# Refining a minibinder against tRNA-specific adenosine deaminase

The target is tRNA-specific adenosine deaminase from Rhodospirillales.

Target sequence: MHAGARFFAIFGTGVMTNGAARGQAGDGPMALALAEARAAAARGEVPVGAVLLGPDGTILARAGNQVEAGHDAAAHAEMLVMRAAARILGSPRLTGCTLVVTLEPCPMCAAASVHFRVGRIVFGAYDPKGGGVEHGPRLLARPDCLHRPEWVGGVREREAAALLRDFFAALRGRPEGGPPEGDGKGDLREASS

Starting binder: SKKEMTIEDIDEWIELMMERAEEFAEEHGVSAHDLMYGFGDEVDDELFEEFYEEFEKEYDELQ

Backbone model:
């Protein structure tokens, strides 16, 4: 007999709801994070969504990017849910919590997750250029990382990445898309490559 | 100790790091927004590498 009773108690309590009750920490909550990402896109925000799970798998917070709406460059989905969860728990320490986010956290959000002492990060799309977990400064792998989250990426990766590619493609398709504007009078004098 | 940051301390740290990212972006003629997401094509790989070096320098100084 597989340790099914213990396993069941860990993943599927009788009171767990929809996505969280489905066993894999990333798939159910990632669907909610993707819904938040789509809602962010509909608001004109970069389509990143996040969910913060408590140690028992309950959903403490969910959000999408609000950078433009809040006039706050730090209002990334990750920051919003970590802050909200900290208020709900009454502590800046998110010990045992899981951050589920549709895109690999940037260096700042990765560093913030260490400060919040997040237990685990689950992310969707990789961000080879802008990410800080498996790419860039790789903050969570540093020997001096005081509170190292576990992490796993690639959960519903294609769907998460498609949202982002479609969003940025739409921006490039506008009349002012492409390289920095060349018709600004000063732009012709930049070190023309 | 430094690992006992409040939520407000963490927010303040993020604001400082964002301010420095905005300064870097301005110096290089790009938006800070484009430095946070690699799905745009406004910032090439070489500039991201320079940004990461600057970020790590600032991160180490603020710890």
């Amino acid at each position: 007999m597989h340790a099914g009773a213990r396993f069941f108690a860990i993943f599927g309590t009788g009171v767990m709801t929809n996505g969280a009750a489905r066993g894999q920490a990333g798939d159910g909550p990632m669907a909610l994070a993707l819904a938040e990402a789509r809602a962010a896109a509909a608001r004109g925000e970069v389509p990143v969504g996040a969910v913060l799970l408590g140690p028992d798998g309950t959903i403490l917070a969910r959000a999408g990017n609000q950078v433009e709406a809040g006039h706050d460059a730090a209002a990334h989905a990750e920051m919003l849910v970590m802050r909200a969860a900290a208020r709900i728990l009454g502590s800046p320490r998110l010990t045992g919590c899981t951050l589920v986010v549709t895109l690999e956290p940037c260096p700042m959000c990765a560093a913030a997750s260490v400060h919040f002492r997040v237990g685990r990060i689950v992310f969707g799309a990789y961000d080879p250029k802008g990410g800080g977990v498996e790419h860039g400064p790789r903050l969570l792998a540093r020997p001096d990382c005081l509170h190292r989250p576990e992490w796993v990426g690639g959960v519903r990766e294609r769907e998460a990445a498609a949202l982002l590619r479609d969003f940025f493609a739409a921006l490039r398709g506008r009349p002012e898309g492409g390289p920095p504007e060349g018709d600004g009078k000063g732009d012709l004098r930049e070190a023309s490559s | 100790s430094k690992k006992e940051m409040t939520i407000e301390d963490i927010d303040e740290w993020i604001e400082l790091m964002m301010e420095r990212a905005e300064e870097f972006a301005e110096e290089h003629g790009v938006s800070a927004h484009d430095l946070m997401y690699g799905f745009g094509d406004e910032v090439d790989d070489e500039l991201f590498e320079e940004f990461y070096e600057e970020f790590e320098k600032e991160y180490d100084e603020l710890q």

All structures and binding outcomes here are computational predictions, and none has been measured.

## Trial 1

The starting binder is the first template. We change its His33, which rests against target Val46, to Met. In this variant, predicted recognition of the target is far poorer, so the template stands. No reliable bound structure emerges, leaving no contacts to explain the drop.

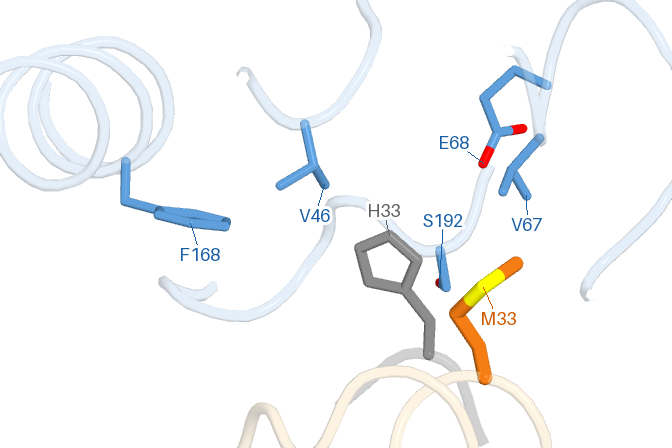
His33 to Met near target Val46 and Phe168, with the old side chain gray, the new one orange and target residues blue. In every panel, a dashed line is a polar contact in that particular model; some don't hold up in repeat predictions, and the text doesn't count them.

## Trial 2

Binder Tyr59, in helix 3, lies against target Ala111, Leu139 and Arg142, and becomes Leu. Note that this substitution is expected to weaken the complex, so Tyr59 stays. The variant's placement is uncertain, but leucine may be too short to cover the same surface.

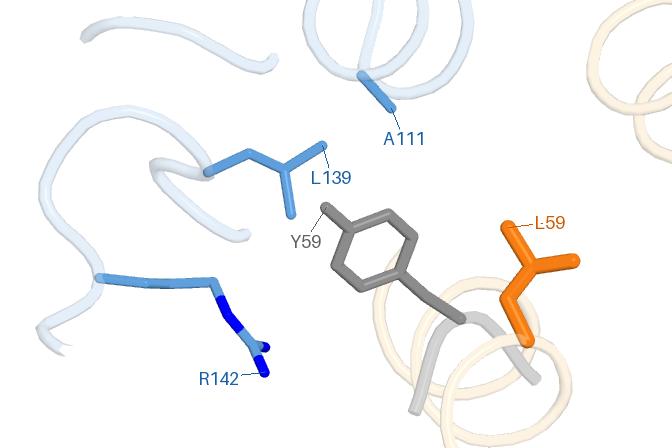
Tyr59 to Leu, overlaid on the template's pose beside target Ala111, Leu139 and Arg142.

## Trial 3

This trial pairs His33 to Ser with Tyr37 to Asn. Both old residues touch target Val46, and the tyrosine also contacts target His76 and Leu103 and hydrogen-bonds to Asn65. Once both substitutions are made, the predicted interaction is undermined, and neither is kept.

The binder shifts, Ser33 finds no lasting partner, and Asn37 reaches only target His76, with a hydrogen bond. Lost nonpolar coverage is a plausible cause, though the two effects cannot be separated.

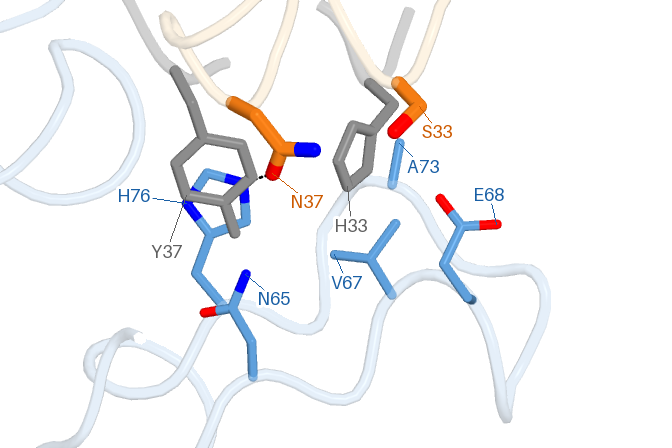
Tyr37 to Asn and His33 to Ser near target Asn65 and His76, with the old binder overlaid on the new pose.

## Trial 4

Ile7 to Met, Tyr37 to Ile and Tyr59 to Pro come together. Ile7 touches target Ala86 and Pro92, while the tyrosines cover the patches around target His76 and Ala111, respectively. In this variant, computed recognition is far poorer, and the template is unchanged. No dependable pose results. Proline may disrupt helix 3, but the other substitutions could also contribute.

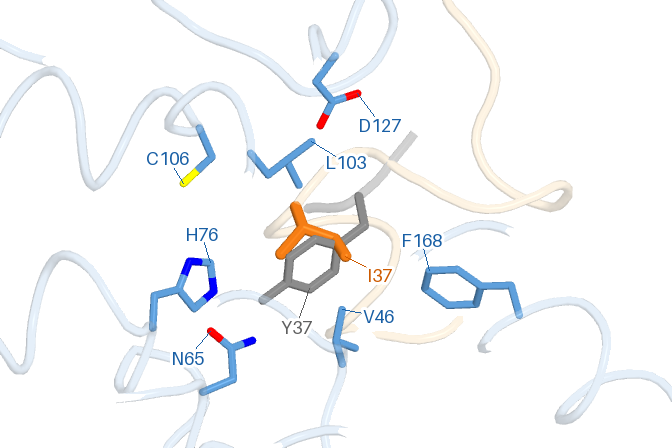
Tyr37 to Ile among target Val46, Asn65, His76 and Leu103.

## Trial 5

Binder Met18 becomes Ile and Met36 becomes Thr. The first contacts target Ala73, Ala74 and Met108, the second target His76, Cys106 and Met108. The pair is expected to weaken the complex and is dropped.

Ile18 keeps the same partners, but Thr36 reaches only target Ala73, and binder Asp41 loses its salt bridge to target Arg172. Short, polar threonine probably underfills the site, although it is not tested alone.

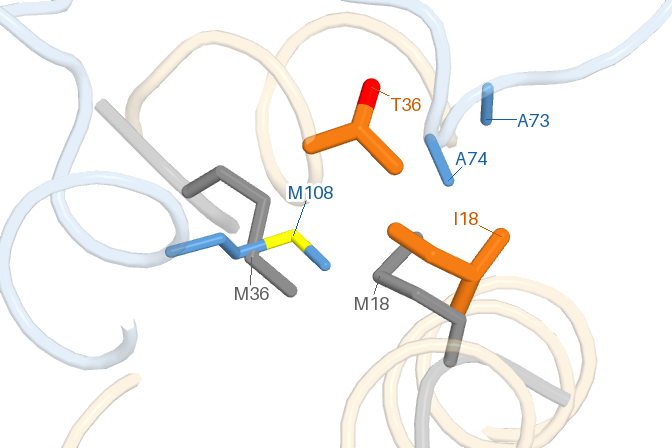
Met36 to Thr and Met18 to Ile near target Ala73, Ala74 and Met108, with the old binder overlaid on the new pose.

## Trial 6

Glu4 to Asp accompanies Ile10 to Glu. Glu4 forms salt bridges with target Arg93 and Arg117, and Ile10 nestles against target His115 and Phe116. With both made, the modelled interaction is severely undermined, so the template stands. The binder cannot be placed reliably. Burying a charge beside phenylalanine is likely costly, and the shorter aspartate may reach the arginines less easily.

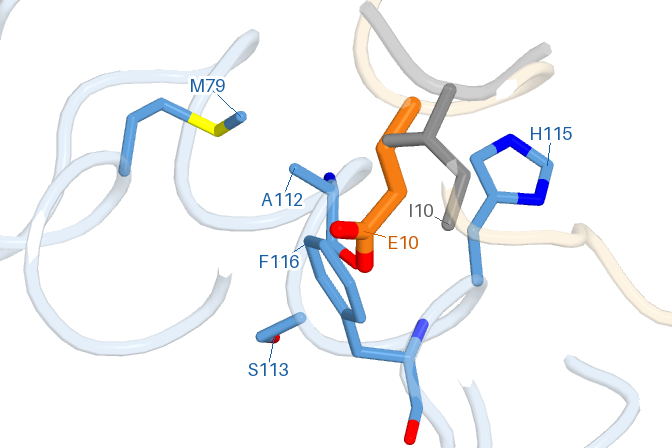
Ile10 to Glu, overlaid on the template's pose near target His115 and Phe116.

## Trial 7

Next come Met36 to Phe and Phe39 to Trp. Met36 touches target His76, Cys106 and Met108. Phe39, in a loop, sits among target Leu103, Asp127, Ala161, Leu164, Arg165 and Phe168. In this variant, predicted recognition is better, and it becomes the template.

Phe36 keeps methionine's partners. Trp39 gives up target Leu103 but adds a hydrogen bond to the backbone of target Tyr126. That bond, fuller packing or both may outweigh the loss of binder Asp41's salt bridge to target Arg172.

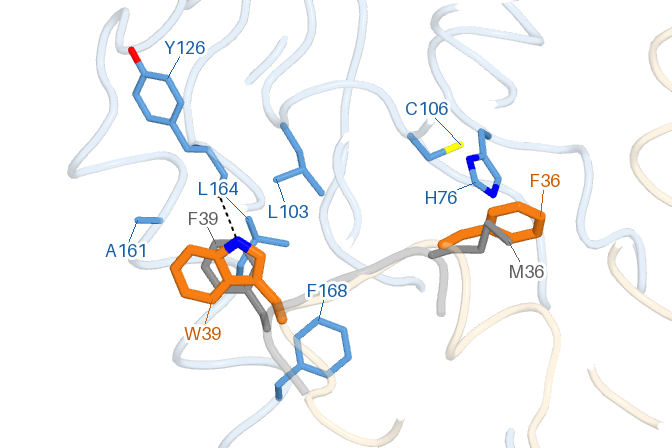
Phe39 to Trp and Met36 to Phe among target His76, Cys106, Tyr126 and Phe168.

## Trial 8

Binder Ile10, against target Pro92, His115 and Phe116, becomes Leu. Binder Phe55, against target Pro107, Met108, Ala111 and Leu139, becomes Trp. Note that the pair is expected to weaken the complex, so neither is retained.

Leu10 holds only target Phe116, Trp55 gains no partners, and binder Trp13 and Tyr52 lose contacts. Either new shape may unsettle its neighbours.

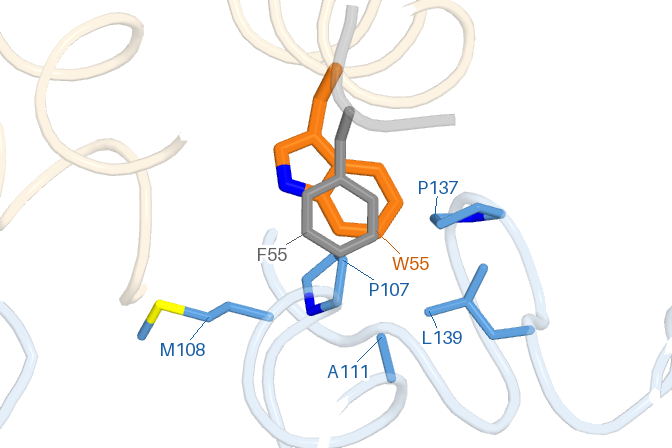
Phe55 to Trp beside target Pro107, Met108, Ala111 and Leu139.

## Trial 9

Trp39 to Glu is combined with Tyr59 to Trp. Trp39 occupies the site lined by target Tyr126, Leu164 and Phe168, and Tyr59 meets target Ala111, Leu139 and Arg142. Once these are made, the predicted interaction is greatly undermined, and the template stays. No trustworthy pose appears. A carboxylate probably suits Trp39's largely nonpolar site poorly, though extra bulk at 59 may also matter.

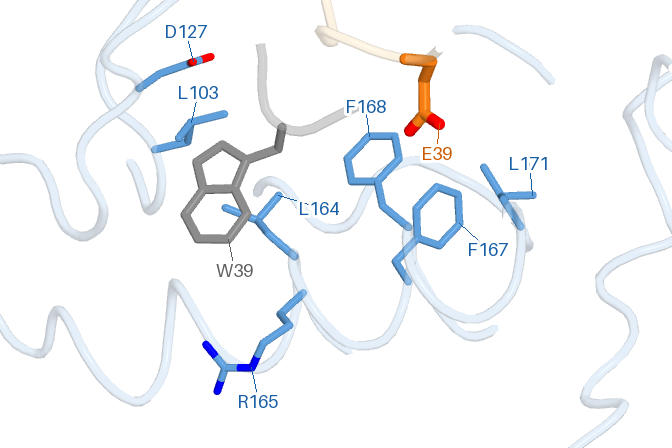
Trp39 to Glu, overlaid on the template's pose near target Asp127, Leu164 and Phe168.

## Trial 10

This trial combines His33 to Met, Phe48 to Arg and Glu56 to Leu. His33 touches target Val46, and Phe48 touches target Lys129 and Gly130. Glu56 contacts target Pro137 and forms a salt bridge with target Arg142. In this variant, modelled recognition is better, and all three enter the template.

Met33 spans target Val46 and Phe168, Arg48 hydrogen-bonds to target Lys129's backbone, and Leu56 keeps the proline contact without the salt bridge. Met33 alone fares far worse in trial 1, so its effect appears to depend on the surrounding sequence. No single substitution can take the credit.

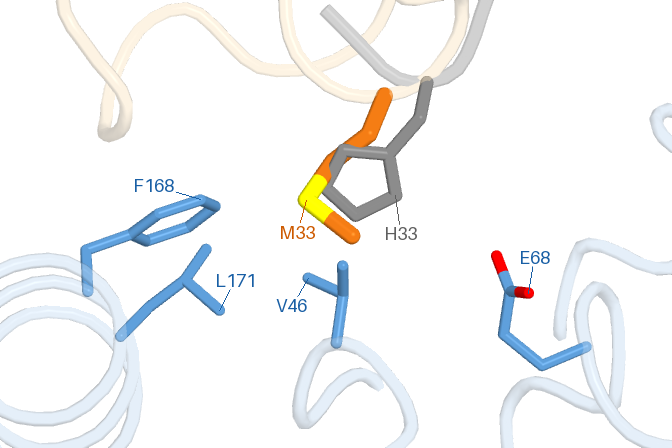
His33 to Met near target Val46, Phe168 and Leu171.

## Trial 11

Binder Ile14, in helix 1, contacts target Met79, Arg83, Ala112 and Phe116. Ile14 to Thr is expected to leave the complex about as stable, and the template keeps isoleucine. Thr14 touches only target Met79. New contacts elsewhere, such as binder Met33 with target Leu171, may compensate.

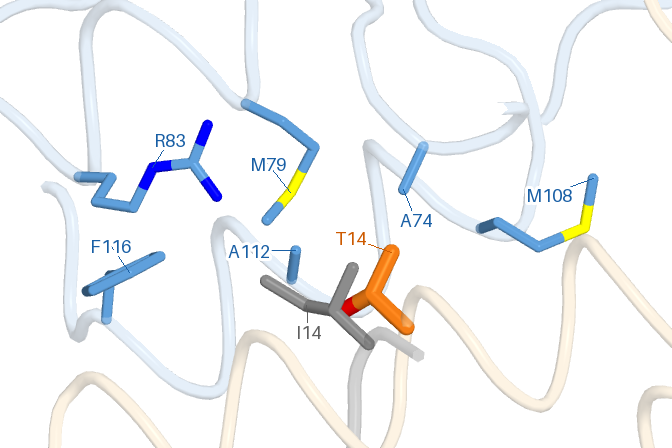
Ile14 to Thr among target Met79, Arg83, Ala112 and Phe116.

## Trial 12

Binder Met18, now against target Ala73, Ala74, His76 and Met108, becomes Ala. Once this is made, the predicted interaction is strengthened, and Ala18 joins the template.

Ala18 still touches both target alanines, while binder Met17 regains target Met108 and binder Phe36 regains target Cys106. Removing bulk may let these neighbours settle closer.

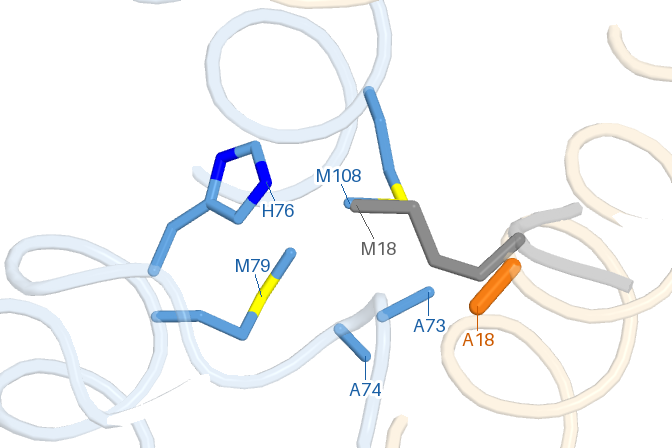
Met18 to Ala beside target Ala73, Ala74, His76 and Met108.

## Trial 13

Ala18 to Val enlarges the side chain facing target Ala73 and Ala74. In this variant, predicted recognition is poorer, so alanine stays. Val18 reaches target Met108, but binder Met17 loses that contact and binder Ile14 loses target Phe116. Together with trial 12, this suggests that bulk here interferes with nearby packing.

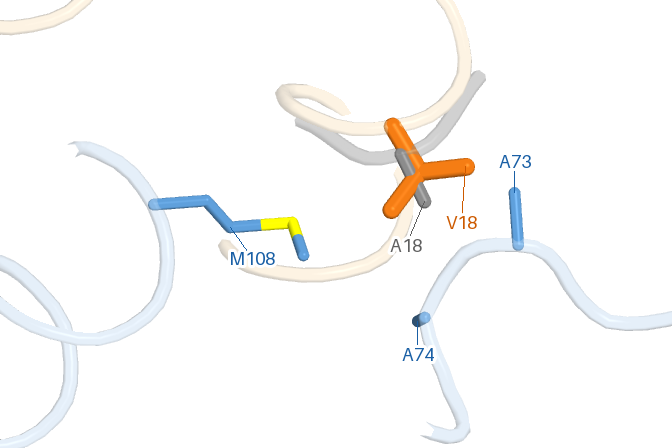
Ala18 to Val beside target Ala73, Ala74 and Met108.

## Trial 14

Binder Glu15 forms a salt bridge with target Arg83 and lies near the like charge of target Asp72. Note that Glu15 to Asp is expected to leave the complex essentially unchanged, so it is not adopted. Asp15 keeps the bridge and avoids the nearby acid, suggesting that the repulsion costs little.

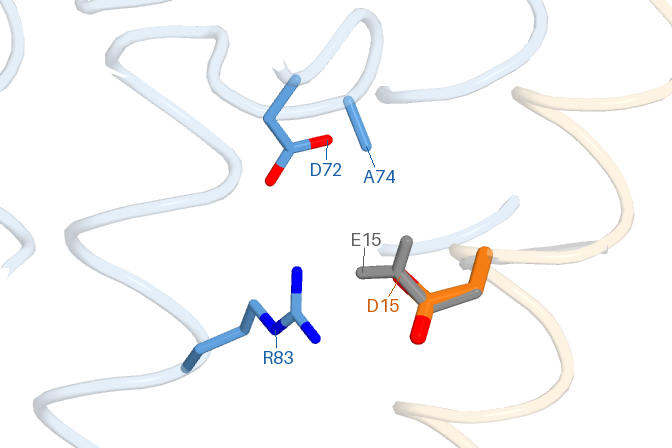
Glu15 to Asp near target Asp72 and Arg83.

## Trial 15

Binder Tyr52 becomes Asn. The tyrosine lies against target Pro107, Gly136 and Pro137 and hydrogen-bonds to target Lys129's backbone. With this substitution made, the computed interaction is strengthened, and the template takes Asn52.

Asn52 touches only target Pro137, while binder Phe55 picks up target Ala111. Helix 3 may sit more comfortably without the ring, but the contacts do not clearly explain the gain.

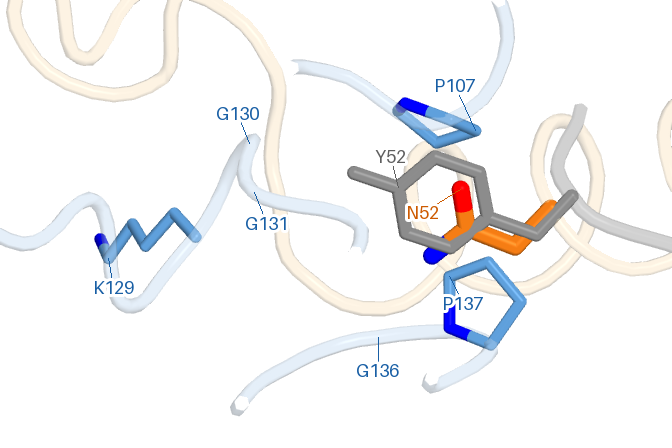
Tyr52 to Asn near target Pro107, Lys129, Gly136 and Pro137.

## Trial 16

Thr6 to Ser, Glu19 to Lys and Gln63 to Ser are tried together. Thr6 only grazes target Pro92, and the others have no persistent target partner. In this variant, predicted recognition is about the same, and the template stands. Ser63 hydrogen-bonds to target His115, but a bond at the chain's end may be too exposed to matter.

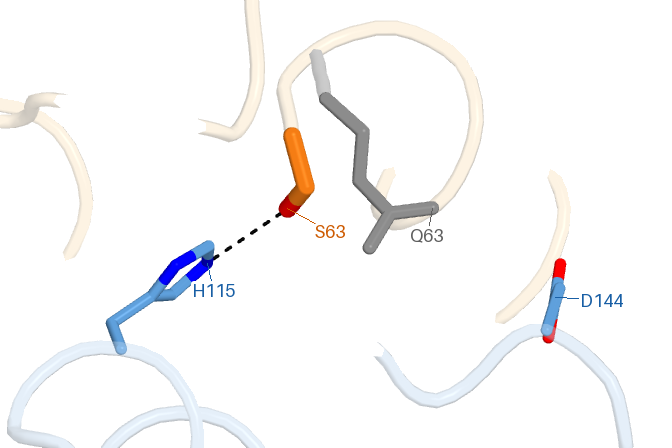
Gln63 to Ser near target His115 and Asp144.

## Trial 17

Glu50 to Lys reverses a charge in binder helix 3, at a position with no consistent target contact. Once it is made, the predicted interaction is preserved, and the template keeps Glu50. Lysine also finds no partner, which probably explains the indifference.

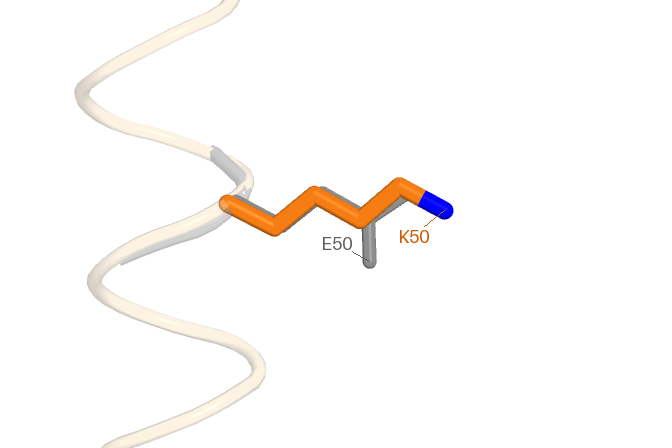
Glu50 to Lys, with no target residue close enough to draw.

## What this target wants from a binder

The best design comes from trial 15 and is predicted to bind far better than the start. It carries Ala18, Met33, Phe36, Trp39, Arg48, Asn52 and Leu56.

Final binder: SKKEMTIEDIDEWIELMAERAEEFAEEHGVSAMDLFYGWGDEVDDELREEFNEEFLKEYDELQ

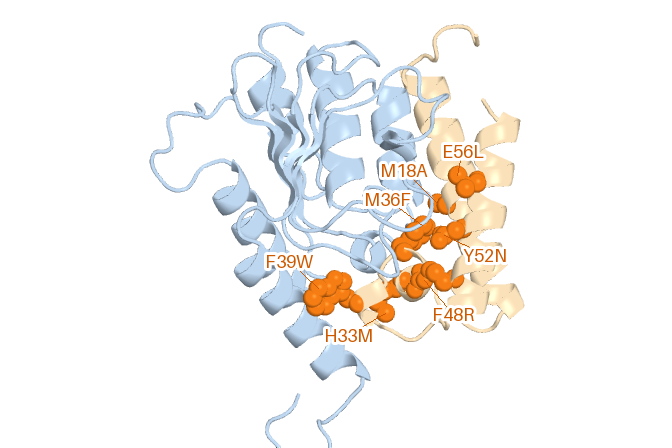
The final complex, with the target pale blue, the binder pale orange and side chains that differ from the start as orange spheres.

The predictions favor an aromatic cluster in helix 2 and the following loop: Phe36 against target His76 and Met108, Tyr37 reaching target Val46 and Asn65, and Trp39 between target Tyr126 and Phe168. Met33 extends this patch in the final sequence, though it is harmful alone in the starting one.

In helix 1, they favor nonpolar Ile10 against target Phe116 and a small Ala18 opposite target Ala73 and Ala74. Binder Ile7 and Trp13 add packing, while acidic Glu4 and Asp11 pair with target arginines. In helix 3, Phe55, Leu56 and Tyr59 surround target Leu139, Arg48 bonds to the target backbone, and asparagine is preferred over tyrosine at 52.

The predictions disfavor valine or methionine at binder position 18 and leucine at 59. On the evidence of combined substitutions only, they also discourage acids at 10 or 39 and smaller side chains at 36 or 37. The substitutions tried at 6, 14, 15, 19, 50 and 63 make little predicted difference.